Minibinder variants against a PEP-CTERM sorting domain-containing protein from Roseiconus lacunae

Target sequence: MFVIGSSSKAKAELVRYDFTGTVTNAFDNNFADPNVLLYDTVVAVDDNITGYFFLNTSATPYATIDGDVAGSGAGYAQAVPQGFRFQINGSTLTNEGAYNAGIVNDYVPVLGALPFESLAISDGEQDTWVSQQGTQINVDGNLEDGYMSLQFNDNDATAFSSTDLPSTIDLADFEIASGTVRGTRPTGTGGAPFSYSLDFTVETLSVTAIPEPGSLAVLSGLGVIVSTRRRRR

Starting binder: DDYDGIFFFLGIIFEAFTNKLKNKDSNLDQLSKQVKSVMEQIKELIETVTDPEDKERLEKTYDNFRDLLRKIKKRMK

Backbone model:
């Protein structure tokens, strides 16, 4: 006996994107050592990185913008447990709590310039806007103050037709596809706190539509709108 | 309500421009013009905003883009 109605009424589509990349920058607060020490691994420039992120394409945006800066944008919270992940040299970095997916479509920052488009996946807070005690990320099961992100940027407006979350992404549509980790460990070895930076270029991207486990998609759509509008302050 | 969307949008744009600066092949002259244009738009928002907290966030955002512009100009040498 097959129960059809519950799956189709959820209408949620969870899409998984898998990527590969190469580290382009690695730095810690030990200036004499251009490598980043994670708990079980050392990361250096030219190391391979892999990972994934999920998008719930049925999510309702928690933030939108139209027309104020000559373009449109939408932000979507993604409450997929461990749904944003980097893997490098045996270490795993993943979201702690919900992560963000943001779309910018048809932004024209200068009269006569080509439109700009972006997809951003992120967890944590950027150093430029927050104190050192911002949102945390999970590194090998340890919580760190920090930030992890992917961005896919296009300067000719061919990547998106709206601010809806895409069901497919073609890496060739983007001028830049890159990722970043910034972290600070709560307890440093040798008495000083560690801070570190990793940057990488995304080299491959593939997509898999996930068959209907509708409970995750419903949860992702409900929890986001209420909780995120005021926390940015 | 509208300002929460604006801050989200500006955050995405700032990170995108920062990533473009890291790319060695980027057109830095074009990027500097894009950053200046965003700064002018933020300045206009500062002049119209009524909520003191939103104004403070806009001013901080303006300063962050100004710092980015300075970095771009250093790389243009």
């Amino acid at each position: 006996m097959f129960v059809i109605g519950s799956s189709s009424k959820a209408k949620a589509e969870l899409v998984r994107y898998d990527f590969t990349g190469t580290v382009t920058n690695a730095f810690d607060n030990n200036f004499a050592d251009p490598n980043v020490l994670l708990y079980d691994t050392v990361v250096a420039v030219d190391d391979n990185i892999t990972g994934y992120f999920f998008l719930n394409t049925s999510a309702t945006p928690y933030a939108t913008i139209d027309g104020d800066v000559a373009g449109s944008g939408a932000g979507y919270a993604q409450a997929v447990p461990q749904g944003f992940r980097f893997q490098i040299n045996g270490s795993t970095l993943t979201n702690e709590g919900a992560y963000n997916a943001g779309i910018v479509n048809d932004y024209v920052p200068v009269l006569g310039a080509l439109p700009f488009e972006s997809l951003a996946i992120s967890d944590g807070e950027q150093d430029t806007w927050v104190s050192q005690q911002g949102t945390q990320i999970n590194v090998d099961g340890n919580l760190e103050d920090g930030y992890m992100s992917l961005q896919f940027n296009d300067n000719d407006a061919t990547a998106f037709s709206s601010t809806d979350l895409p069901s497919t992404i073609d890496l060739a549509d983007f001028e830049i596809a890159s990722g970043t980790v910034r972290g600070t460990r709560p307890t440093g070895t040798g008495g000083a706190p560690f801070s570190y930076s990793l940057d990488f270029t995304v080299e491959t991207l593939s997509v898999t539509a996930i068959p209907e486990p509708g409970s995750l998609a419903v949860l992702s759509g409900l929890g986001v709108i209420v909780s995120t509008r005021r926390r940015r302050r | 309500d509208d300002y929460d969307g604006i801050f989200f949008f500006l955050g995405i744009i700032f990170e995108a421009f920062t990533n473009k600066l890291k790319n060695k092949d980027s057109n830095l002259d074009q990027l500097s013009k894009q950053v200046k244009s965003v700064m002018e738009q933020i300045k206009e928002l500062i002049e119209t905003v009524t909520d003191p907290e939103d104004k403070e966030r806009l001013e901080k955002t303006y300063d962050n883009f100004r710092d980015l512009l300075r970095k771009i100009k250093k790389r243009m040498k």

All structures and effects on binding described here were computed by a model, and none was measured.

1. E15D/S37E ranked worse than the starting design, which remained the incumbent. In binder helix 1, E15 had hydrogen-bonded to target Y147 and S149 and lain against Q151; the shorter aspartate reached only Y147. In helix 2, E37 still touched target P109 but lacked serine's hydrogen bond to its backbone. Either loss could have mattered.

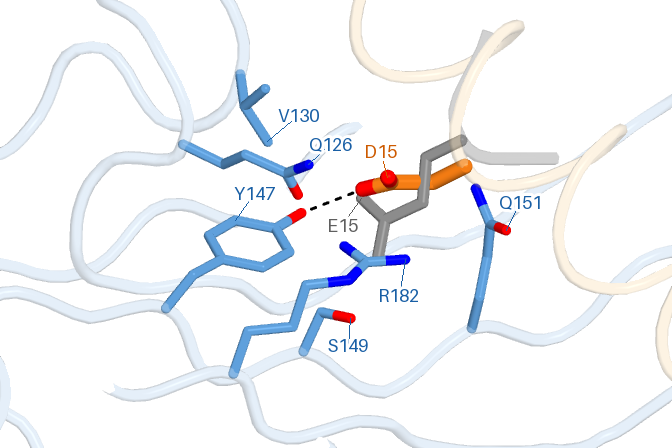
E15D near target Y147, S149 and Q151, with the old side chain gray, the new one orange and target residues blue. Dashes in these pictures mark polar contacts in a single prediction; only those that persist from model to model count as bonds in the text.

2. S26K/Q41Y was predicted to be tolerated, without gain, and was not kept. Binder loop position 26 had no lasting target contact either way. In helix 2, Y41 traded glutamine's hydrogen bond to target Y107 for packing against V69, which may have compensated.

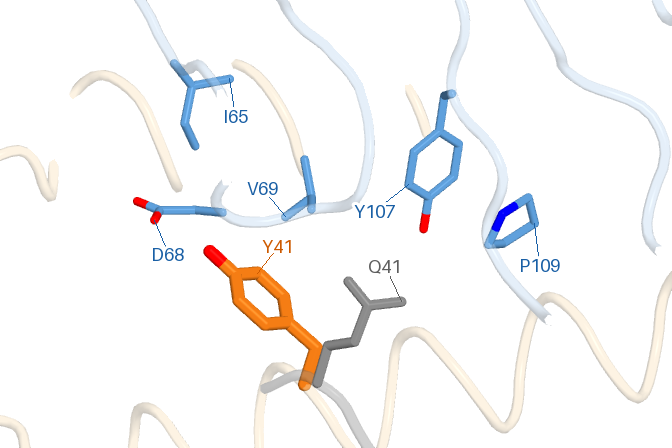
Q41Y near target V69 and Y107.

3. K33A/Q34E left the ranking about level, so the incumbent stood. Helix 2 position 33 only grazed target V110, before and after. E34 kept glutamine's contact with target P109 and added V110, while binder K20 lost its hydrogen bond to target N155.

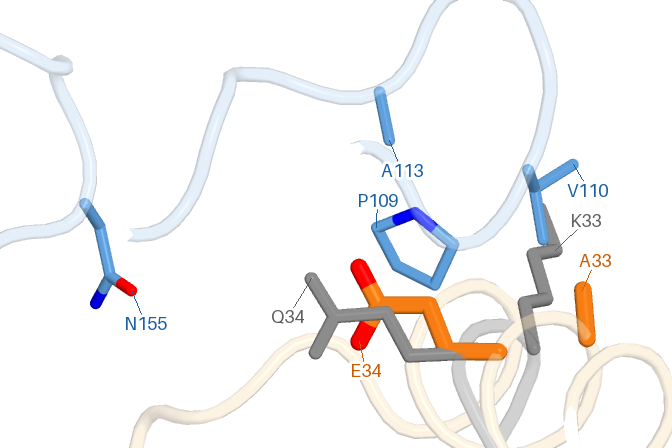
K33A/Q34E near target P109, V110 and N155.

4. K22H/Q41V was predicted to destabilize the complex and was dropped. K22, at the end of helix 1, had formed a salt bridge with target D199, though close to the like-charged R182. Mostly neutral histidine would weaken that bridge, and valine could not replace Q41's hydrogen bond. The model placed this variant too uncertainly to confirm either explanation.

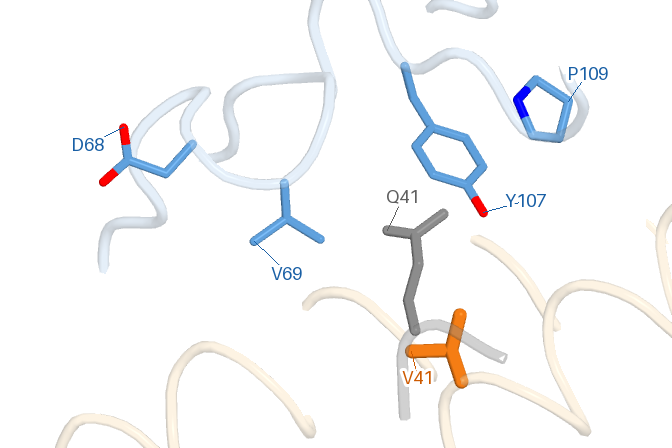
Q41V near target V69 and Y107.

5. F8M/K60M was predicted to bind better and became the incumbent. In helix 1, F8 had covered target A74, G75, N100 and G102, whereas M8 lay along G73, A74 and G75. Flexible methionine may have suited this strand of small residues better than a rigid ring. In helix 3, K60 had brushed target T128 and V130, and M60 made no persistent contact.

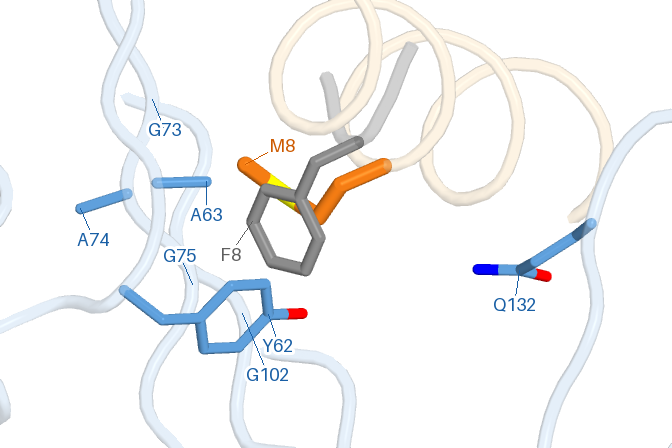
F8M near target G73, A74, G75 and G102.

6. I12A/S37N ranked far worse and was discarded. I12, in helix 1, had sat against target strand residues G102, V104 and A120, with a backbone hydrogen bond to Q151. Alanine probably left that hydrophobic patch underfilled, and asparagine may have disturbed S37's bond to target P109. No reliable pose emerged to show which.

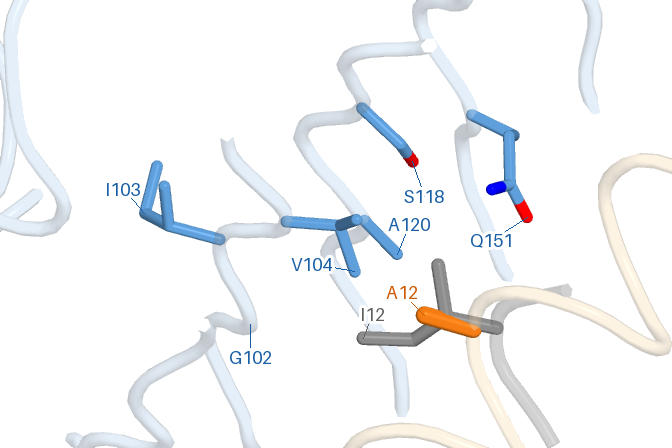
I12A near target G102, V104, A120 and Q151.

7. I12L/K22E/R57Q was predicted to be damaging, and the incumbent stayed. L12 retained target G102 and V104 but lost A120 and the Q151 bond, suggesting that shape mattered as well as size. E22 put a negative charge beside target D199, where lysine had been complementary. Position 57, in helix 3, remained peripheral.

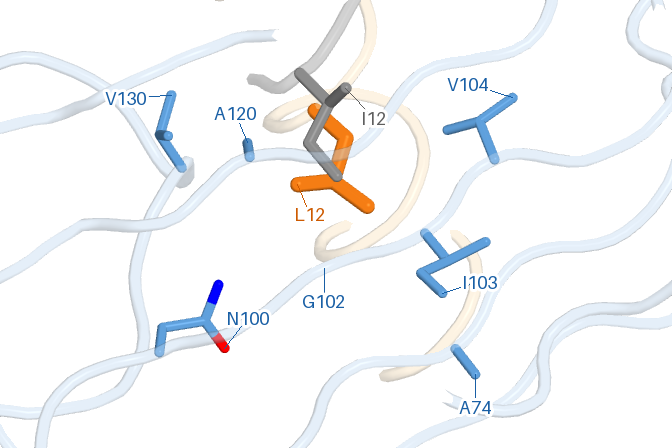
I12L near target G102, V104 and A120.

8. With F14V/A16V/Q34R, the binder was predicted to bind far worse, and none of the mutations was kept. In helix 1, F14 had rested on target W129, and A16 on F116 with a backbone hydrogen bond to Q151. Q34 had touched target P109 and V110. Valine may have crowded the space around A16, but without a dependable pose the cause stayed uncertain.

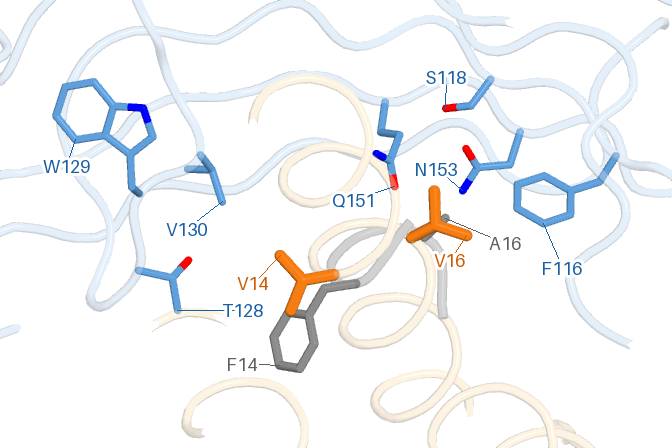
F14V/A16V near target F116, W129 and Q151.

9. D4S/M8F/N23D ranked worse and was set aside. The restored F8 shifted from target G73 and A74 toward N100, G102 and Q126, and binder E15 lost its hydrogen bonds to target Y147 and S149. Binder positions 4 and 23 gave up only marginal contacts. The result fitted a preference for methionine at 8, without isolating it.

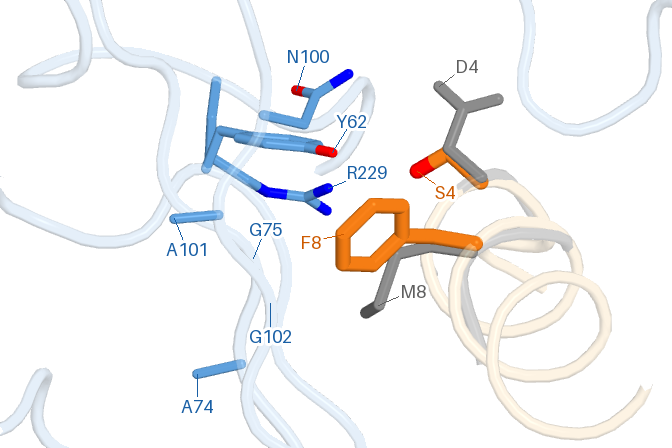
D4S/M8F near target A74, G75, N100 and G102.

10. G11K/Q41L/N64E was predicted to destabilize the complex greatly and was rejected. Replacing glycine in helix 1, K11 reached target S122, Q126 and V130, but neighboring I12 lost target A120, as though the added bulk had displaced the helix. L41 lost the bond to target Y107. In helix 3, E64 still lay against target W129, near the like-charged D127.

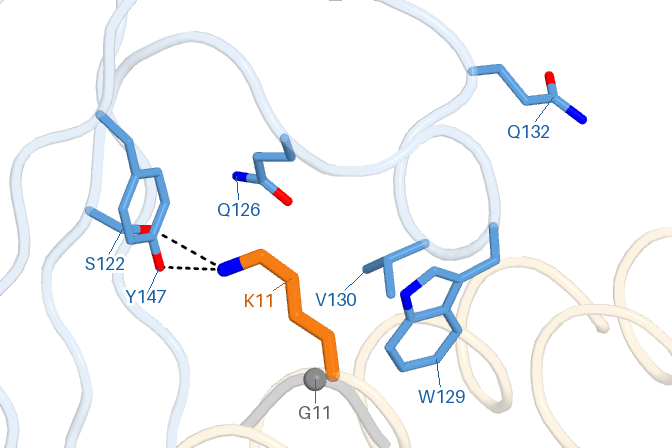
G11K near target S122, Q126 and V130.

11. Q34Y/E47K/R57Y was predicted to be advantageous and became the incumbent. Y34 extended the contact with target P109 and V110 to A113, plausibly because a broad ring suited this nonpolar loop. Y57 packed against target V130, where arginine had only skimmed S131 and Q132. Helix 2 position 47 stayed off the interface. Either tyrosine could have contributed.

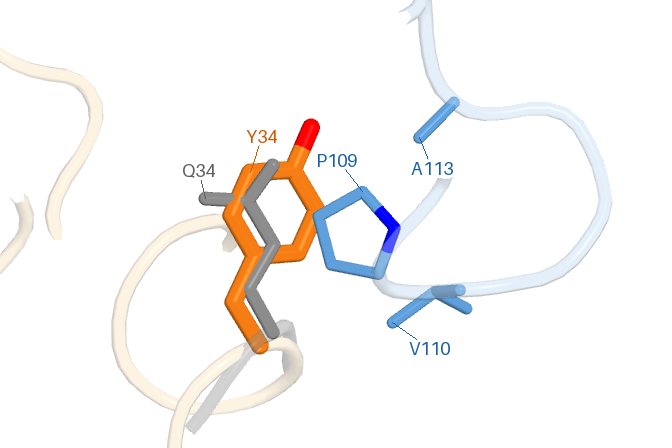
Q34Y near target P109, V110 and A113.

12. I6V/F14K/V38T ranked better and was carried forward. In helix 2, T38 hydrogen-bonded to target Y107, which the similarly shaped valine had hardly reached. In helix 1, V6 settled against target I65, and F17 moved from target P109 to Y107 and F116. K14 gave up phenylalanine's packing on target W129 without a steady replacement, so that ring was apparently dispensable.

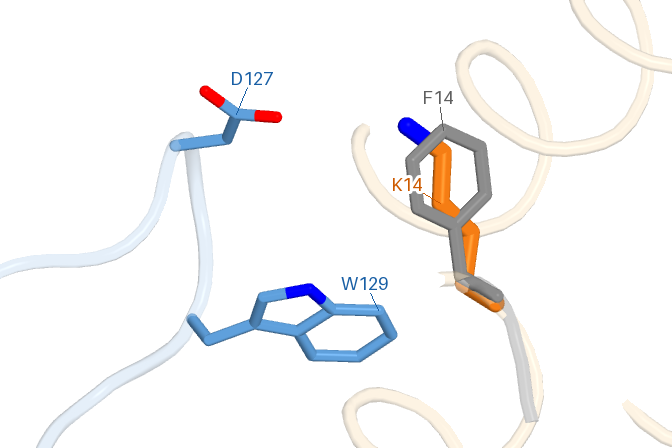
F14K near target D127 and W129.

13. I13V/Y34R was predicted to be roughly neutral and was not adopted. The smaller V13, in helix 1, kept target V104 and Y107 but lost F116. R34 lost target V110 and A113, retained P109 and the hydrogen bond to the L114 backbone, and added bonds to N155. Polar contacts may have offset lost packing, and arginine here now seemed an unlikely sole cause of variant 8's decline.

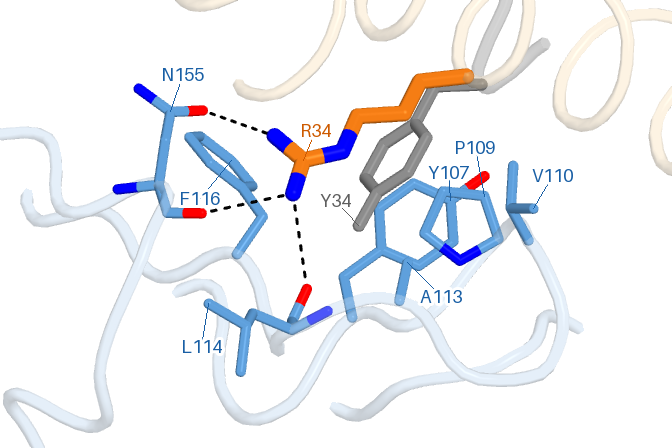
Y34R near target P109, V110, A113, L114 and N155.

14. I12V/N19K/Q41L was predicted to bind worse, leaving the incumbent in place. V12 kept isoleucine's contacts and added target W129. In helix 1, K19 exchanged a hydrogen bond to target S178 for one to T180. L41 touched target V69 but lost the bonds to Y107 and the A70 backbone. Binder I13 also lost target F116, and A16 its bond to Q151, so no single cause stood out.

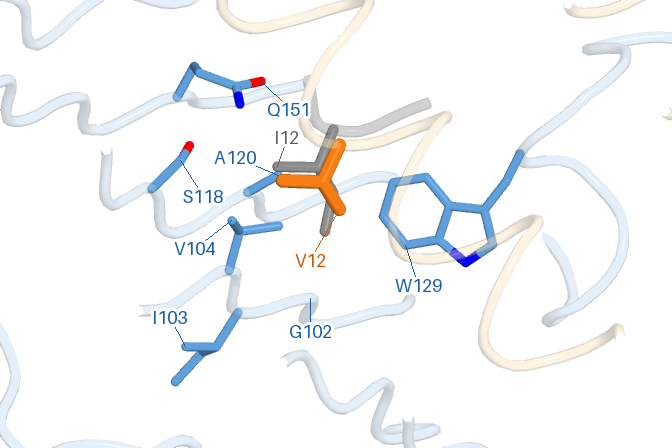
I12V near target G102, V104, A120 and W129.

15. T61A/N64E was predicted to stabilize the complex and was kept. Both helix 3 positions went from glancing contacts to packing on target W129, although E64 lay near the like-charged D127. The smaller alanine may have let the helix approach the tryptophan. Binder F7 gained contact with target V130, and the G11 backbone bonded to target Q126. N64E had also appeared in variant 10, whose decline therefore more likely involved G11K or Q41L.

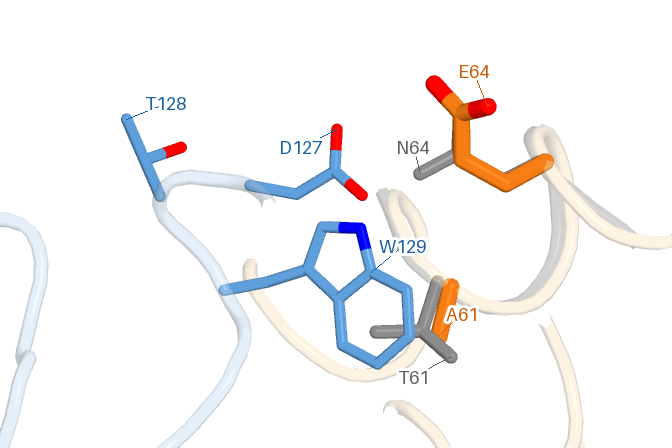
T61A/N64E near target D127, T128 and W129.

The best design was variant 15, combining I6V/F8M/F14K/Q34Y/V38T/E47K/R57Y/K60M/T61A/N64E. It ranked far better than the start and had a confidently predicted interface.

Final binder: DDYDGVFMFLGIIKEAFTNKLKNKDSNLDQLSKYVKSTMEQIKELIKTVTDPEDKEYLEMAYDEFRDLLRKIKKRMK

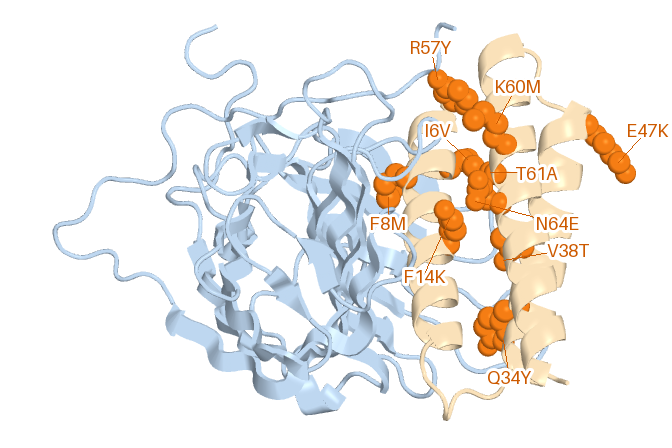
The final complex, with the target pale blue, the binder pale orange and side chains that differ from the start as orange spheres.

Because mutations always came in groups, the preferences at individual positions are inferences. The predictions favored a hydrophobic face on binder helix 1: M8 along target G73 to G75, I12 on G102, V104 and A120, and F9, I13 and F17 around Y107, with small residues at 11 and 16. Beside that face, they favored a glutamate at 15, long enough to reach target Y147 and S149, and lysine at 22 opposite D199. K14 also paired with target D127 in the final model.

On helix 2, the predictions favored tyrosine or arginine at 34 against the target's P109 loop, and hydrogen bonding from S37 to the P109 backbone and from T38 and Q41 to Y107, although tyrosine at 41 was tolerated. Target W129 was best served by a nonpolar cradle of binder F7, L10, Y57, M60 and A61, bordered by E64. The changes to avoid, seen only in variants that ranked worse, were bulk at 11 or 16, replacing I12, S37 or K22, shortening E15, and valine or leucine at 41.